# Design review: a minibinder for TonB

The target is the energy transducer TonB from an unclassified Flavobacterium, possibly a single domain of it, and the starting design is a 94-residue minibinder. All structures and binding outcomes here are computed; none is measured.

Target sequence: MYYNERADIKSEFPGGAEALERFIKENYKNPKTEITGRIHIGFVIEKDRTLSDIKVLGDMDHRAEAIQVLKISPKWTPAKIKNNPVRVVYTLPIAIN

Starting design: MSKKKKHKHKHGKKKHKKVVIEFPEEVYDFGPFGGMIEEAIEIFKERLEKMTTKQLRKALKDAKEDLEEAEDPDERRFYKKALKAVRKELKERQ

This is the structural model for those sequences.
């Protein structure tokens, strides 16, 4: 398993970072949360391009929702090393709301 | 650099295909999400510096509750560091 930034071809959410941000906002139930600050989300992108091992840092009150949203994510583009699919770790900070 | 972390065990000397490639072993506390935890904690500390003492007391309560709820080892590591950071900032305000 590799960090995504070390792959020859990196995994991306379909449509890139802006699309990922919209996906989270649209599917994260309008959280009346005061978590308008930042959370940090980390996960593994599997060879079949599904997501696993999701971590959420910054606010336990919204962990379950963040995980549920990521579990309905469309498949990410595959990460590859020497043209072979590999498992990668992906991390991102997210401003919510 | 940390010794015993053995990044020193280079393999890159070349020409040996049977030389075992030694990736740096991940210390359990660093794991594949260690970098994210470190980044998250640095951003969290920057926010604490901008808080009032009243806000810091709320942050202290929140950090304690989050640590008690967290079950994932990587998440727990973050919340332990967060709690320590809040306590340090409060102590410096005295």

The binder lays helices 2 and 4 against the target's strands. From helix 2, Phe33 rests on target Gly42, Phe43, Lys55 and Val89, and Met36 lies between target His40, Leu57 and Thr91. From helix 4, Glu75 pairs with target Arg63, Phe78 covers target Leu57, and Tyr79 hydrogen-bonds to the backbone of the target's Gly58–Met60 stretch. Binder Asp72 and Asp74 both pair with target Lys55, while helix 3 passes target Met60. Each step makes replacements in the parent, the best design so far, and is compared with it.

Step 1. Adding R47K+D66L+D74E+E75D should make binding much weaker. The variant has no reliable pose, so its contacts cannot be read. In the parent, Glu75 reaches both target Arg63 and the Val56 backbone. A shorter aspartate may fall short, though any of the replacements could be responsible.

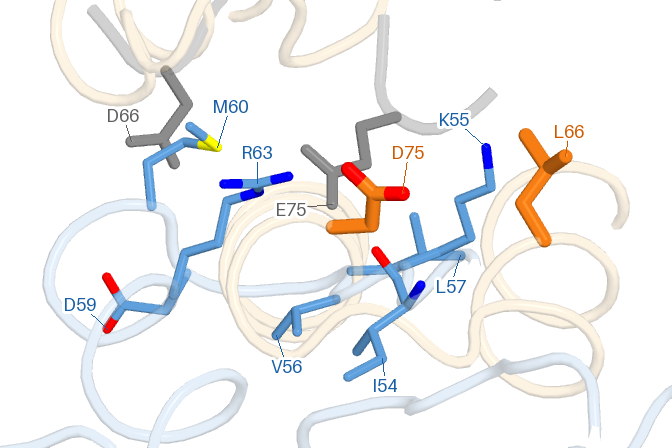
E75D and D66L laid onto the parent's pose near target Val56, Met60 and Arg63, with old side chains gray, new ones orange and target residues blue. Dashes in these pictures mark polar contacts in a single prediction; the description keeps to bonds found in a majority of the models.

Step 2. With F33N+I43E+R47H+D72R, predicted binding drops. The binder docks differently: Asn33 leaves the phenylalanine's site and hydrogen-bonds with target Glu5, Val89 and Thr91, while Arg72 pairs with target Asp53 in place of the old bridge to Lys55. These polar contacts apparently do not repay the lost arrangement.

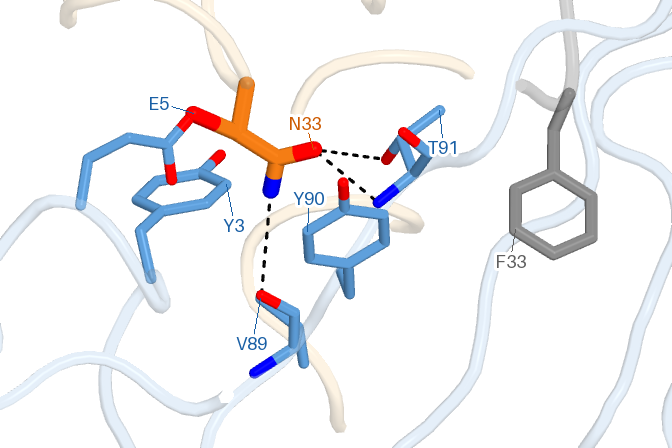
F33N, with the parent laid onto the new pose, near target Glu5, Val89 and Thr91.

Step 3. The E26R+F33D+A70G+E75R variant is modelled as a far worse binder than the parent. The pose changes, and binder positions 33, 70 and 75 all lose steady contact. Plausibly, aspartate is a poor substitute for a packed ring, and arginine at 75 is repelled by target Lys55 and Arg63.

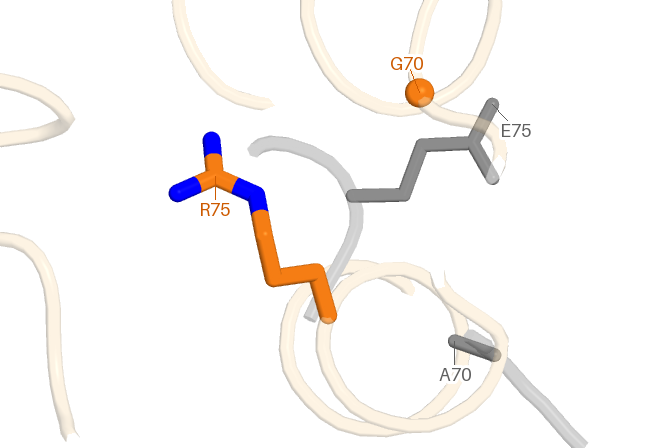
E75R and A70G, with the parent laid onto the new pose and no target residue close enough to draw.

Step 4. P32V+D66S+E75Y+Y79V amounts to a large predicted downgrade, with no dependable pose. The replacements remove both the charge facing target Arg63 and the hydroxyl that can bond to the backbone around target Gly58. Either loss could matter, but neither is isolated.

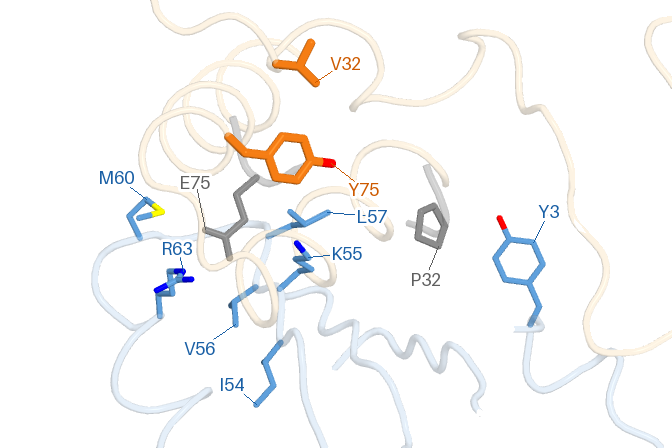
E75Y and P32V laid onto the parent's pose near target Tyr3, Lys55 and Arg63.

Step 5. For E26Y+F33L+D72T+Y79L, computed affinity goes sharply down. In a different pose, Tyr26 finds target His40, but Leu33 keeps only target Val89, and Thr72 and Leu79 make no lasting contact. Leucine preserves the greasy character of the rings it replaces, though not their breadth or tyrosine's hydrogen bonding.

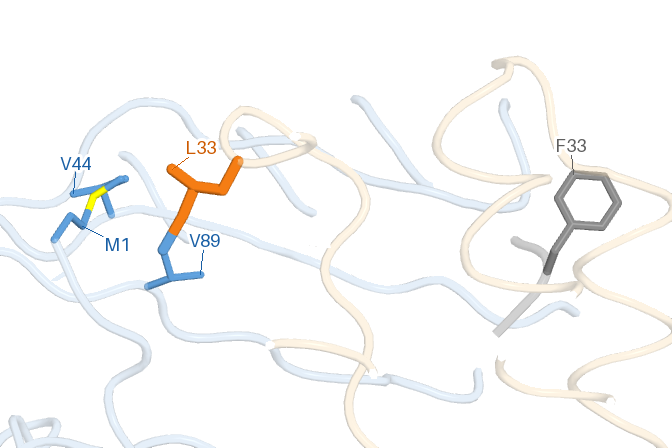
F33L, with the parent laid onto the new pose, near target Met1, Val44 and Val89.

Step 6. The predicted effect of F33D+I43L+E69R+A70W is strongly negative. No pose is trustworthy enough to explain it. Aspartate again removes the ring from target Gly42 and Val89, and tryptophan at 70 may crowd target Met60, where only an alanine sat.

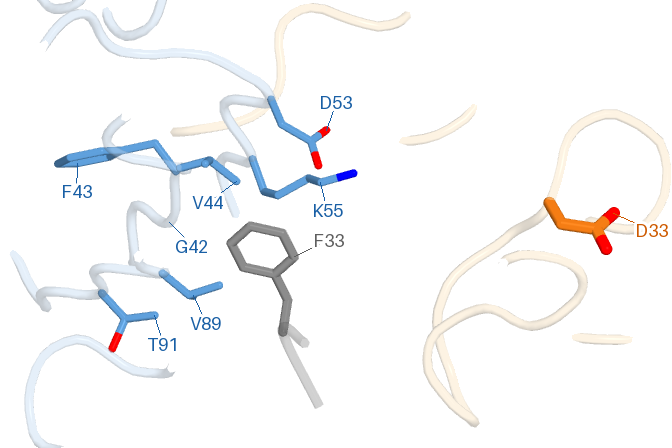
F33D laid onto the parent's pose near target Gly42, Phe43, Lys55 and Val89.

Step 7. Introducing E26A+F33W+I37D+E75D is expected to weaken binding. The binder settles differently, with Trp33 touching only target Lys55 and Val89, and position 37 trading target Leu57 for Tyr3. Asp75 still pairs with target Arg63 but loses the bond to the Val56 backbone. No replacement can be judged separately here.

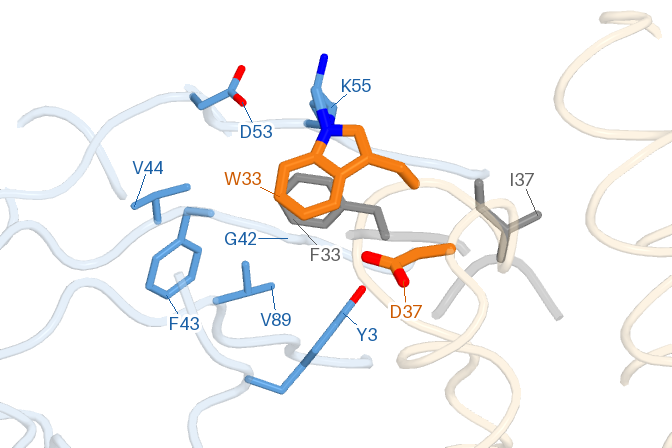
F33W and I37D near target Tyr3, Lys55 and Val89.

Step 8. With K17H, binding holds about steady in the model. This binder loop position has no stable contact with the target as either lysine or histidine, which probably explains the indifference. The parent remains the starting design.

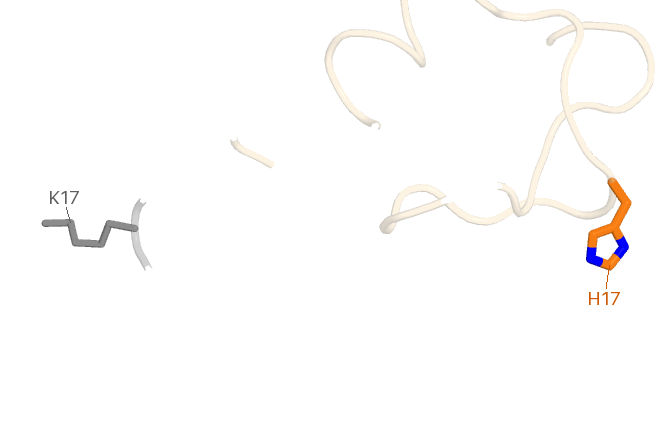
K17H, with the parent laid onto the new pose and no target residue within drawing range.

Step 9. The F33W+M36F variant is a better predicted binder and becomes the parent. Trp33 keeps the phenylalanine's contacts, extends to target Val44 and hydrogen-bonds to target Asp53. Phe36 covers the same patch as methionine and adds a bond from its backbone to target Tyr3. Both border target Gly42, whose missing side chain likely leaves room for broad rings. The credit belongs to the pair.

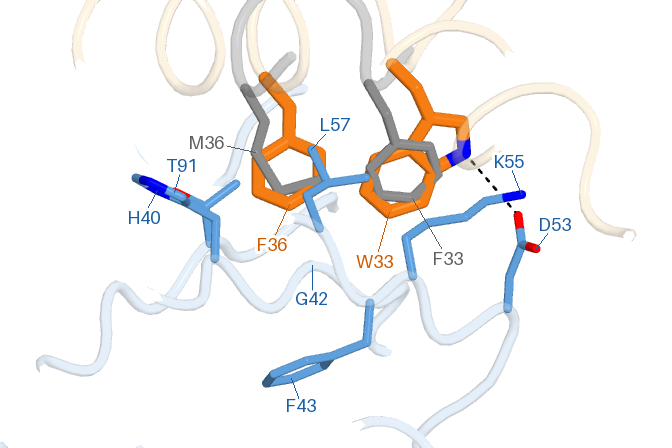
M36F and F33W near target His40, Gly42, Asp53 and Leu57.

Step 10. F36L+D74F counts as a steep downgrade in predicted binding. Leu36 retains target Leu57 and Thr91 but releases His40, Ile41 and Gly42, and binder Trp33 loses target Asp53. Phe74 packs on target Lys55 and Leu57 without the former salt bridge. An underfilled site at 36 is a reasonable, unproven explanation.

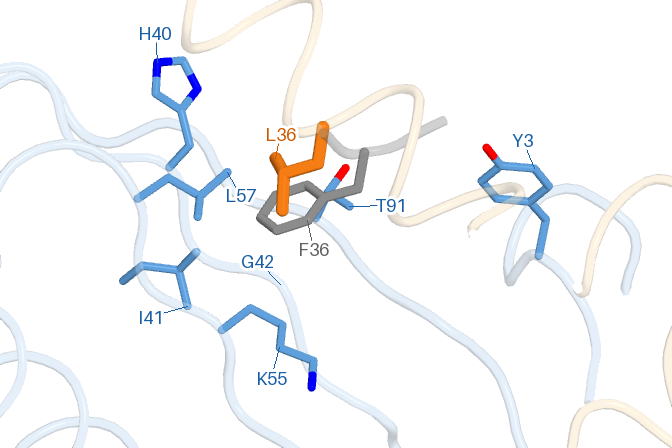
F36L near target His40, Gly42, Leu57 and Thr91.

Step 11. For I43D, modelled affinity goes up, and the replacement is carried forward. Isoleucine only packed on target His40; aspartate also hydrogen-bonds to it, and target Arg38 is nearby, so an acid seems to suit this polar edge. Binder Tyr79 gains a bond to the target's Val56 backbone. The improvement comes even though binder Trp33 loses its contact with target Asp53.

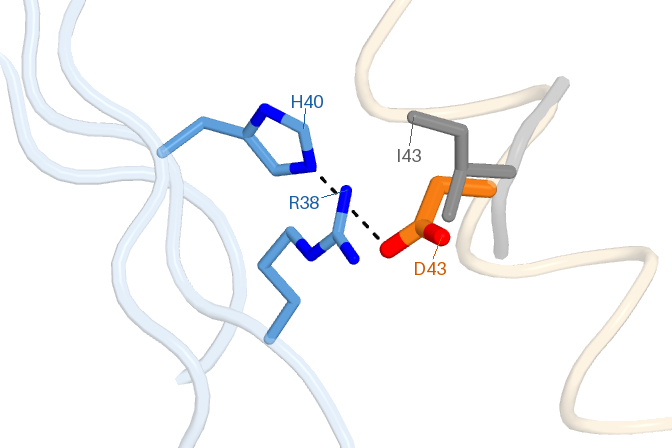
I43D beside target Arg38 and His40.

Step 12. The computed effect of G35E+D62I+E65R+D66S is positive, and this variant becomes the parent. The pose shifts. Where glycine only grazed target Tyr3, Glu35 packs on it and pairs with target Arg6, despite the nearby Glu5. Ile62 makes new contact with target Ile35 and Asp59, Ser66 bonds to the target's Met60 backbone, and Arg65 just brushes target Asp61. Removing acids from helix 3 probably eases repulsion from this acidic part of the target, though the individual shares are unknown.

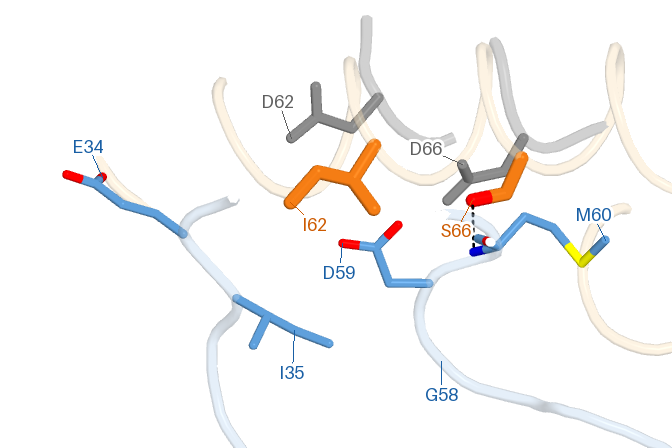
D66S and D62I near target Ile35, Asp59 and Met60.

Step 13. Adding D74V+F78Y should leave binding about the same. Val74 still packs on target Lys55 but cannot form a salt bridge, and Tyr78 covers target Leu57 and Gly58 as phenylalanine did. The parent is retained.

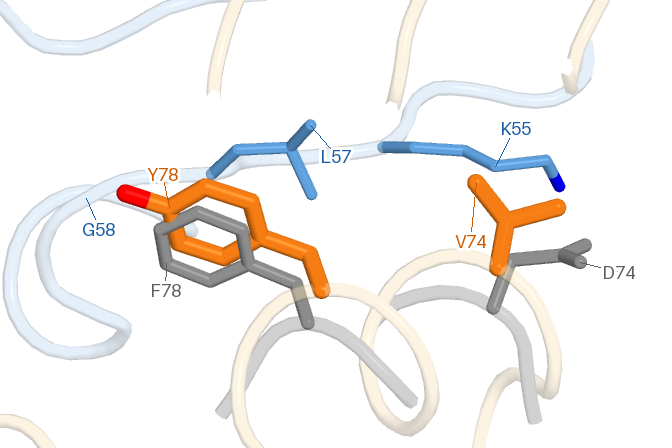
F78Y and D74V near target Lys55, Leu57 and Gly58.

Step 14. With F78Y alone, predicted binding stays roughly level, and the parent stands. The ring keeps its place on target Leu57 and Gly58, and the hydroxyl finds no partner. Read with step 13, this suggests that binder Asp74's salt bridge is dispensable, perhaps because binder Asp72 also serves target Lys55.

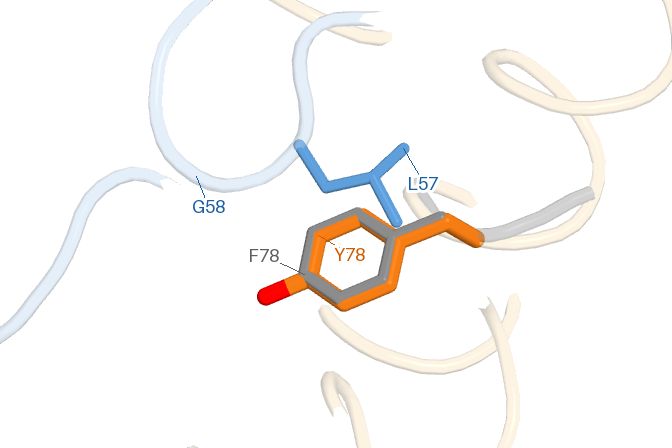
F78Y beside target Leu57 and Gly58.

Step 15. The F36V+I37M+F78W+Y79N variant is predicted to bind far worse than the parent. In a shifted pose, Val36 loses target His40, Gly42 and Leu57, and Asn79 makes none of tyrosine's backbone bonds. Met37 and Trp78 keep their predecessors' contacts, so the shortened side chains at 36 and 79 are the likelier causes.

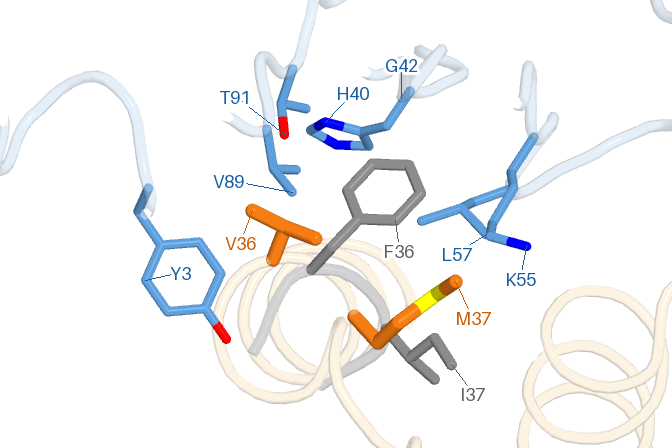
F36V and I37M near target His40, Gly42, Leu57 and Thr91.

Step 16. P32R+E35D+F36Y+Y79H is a major downgrade in the model. The pose shifts, and Tyr36 leaves the patch around target Gly42 to bond with target Glu5 and Val89, perhaps because its hydroxyl cannot be buried there. Asp35 loses the bridge to target Arg6, and Arg32 loses the packing on target Met1. His79 still touches target Gly58 and Met60 but forms no backbone bonds.

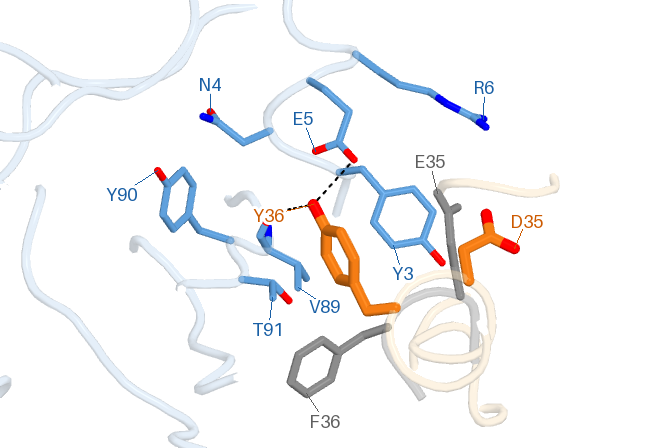
F36Y and E35D near target Tyr3, Glu5, Arg6 and Val89.

Step 17. For S2N+K4E+A40Y+F78M, expected affinity falls a long way. Binder positions 2 and 4 had little or no contact to lose. Tyr40 gains a bond to the target's Arg38 backbone, but the pose shifts, Met78 loses target Gly58, and binder Trp33 loses target Val44 and Asp53. A bulky ring in alanine's place may wedge helix 2 out of position.

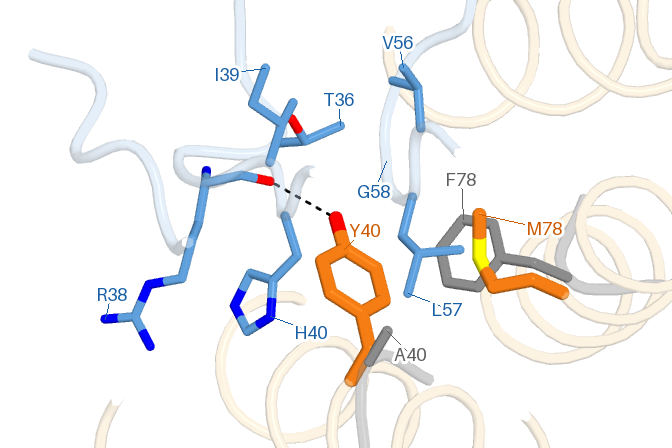
A40Y and F78M near target Arg38, His40, Leu57 and Gly58.

Step 18. The modelled effect of I62D is negative. Restoring the original aspartate removes the packing on target Ile35 and Asp59, the pose shifts, and binder Ser66 loses its bond to target Met60. This single replacement shows that isoleucine contributes, probably by offering a nonpolar surface where an acid would meet like charge.

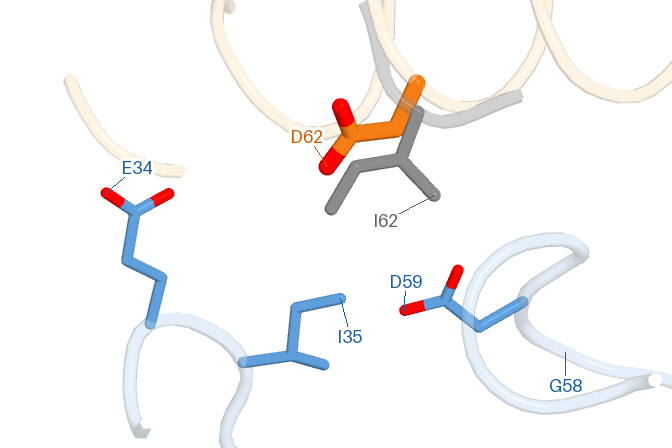
I62D near target Glu34, Ile35 and Asp59.

Step 19. Adding W33D should make binding much weaker, and no credible pose remains. Tryptophan spanned the target's Gly42–Val44 stretch, Lys55 and Val89, and hydrogen-bonded to target Asp53. Aspartate can neither cover that surface nor donate that bond, and would probably repel Asp53. This replacement is damaging by itself, consistent with steps 3 and 6.

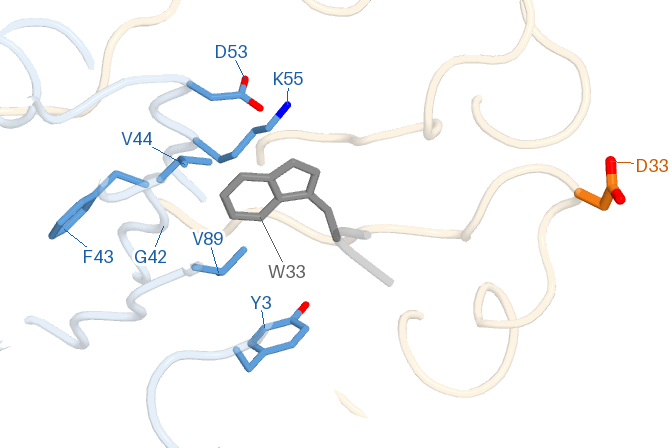
W33D laid onto the parent's pose near target Gly42, Val44, Asp53 and Val89.

The best design is the one from step 12, carrying F33W+G35E+M36F+I43D+D62I+E65R+D66S. It is predicted to bind far better than the starting design, with a confidently modelled interface in which binder Asp43 also forms a salt bridge with target Arg38.

Final design: MSKKKKHKHKHGKKKHKKVVIEFPEEVYDFGPWGEFIEEAIEDFKERLEKMTTKQLRKALKIAKRSLEEAEDPDERRFYKKALKAVRKELKERQ

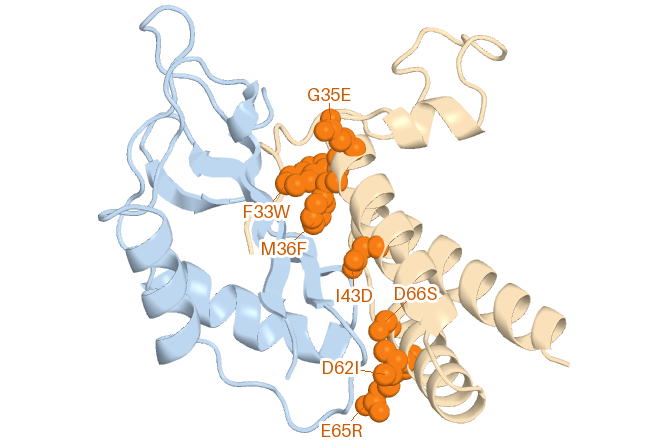
The whole final complex, with the target pale blue, the binder pale orange and side chains that differ from the start as orange spheres.

The predictions favor a binder that covers the strand surface around target Gly42 with aromatic rings, tryptophan at 33 and phenylalanine at 36. Around that core, they favor aspartate at 43 for target His40 and Arg38, and isoleucine at 62 against target Ile35. Both are supported by single replacements. Glutamate at 35, facing target Arg6, and serine at 66, on the target's Met60 backbone, are supported only as part of a group.

On helix 4, the models favor keeping Glu75 for target Arg63 and the Val56 backbone, and Tyr79 for the backbone through target Met60. Every variant that changes either fares worse, although always alongside other replacements. Position 78 accepts phenylalanine or tyrosine over target Leu57, and the charge at 74 appears optional.

The clearest things to avoid are aspartate at binder positions 33 and 62. On weaker, combined evidence, the predictions also disfavor leucine, valine or tyrosine at 36, a bulky residue at 40, and new polar contacts that come at the price of moving the rings off the target's strands.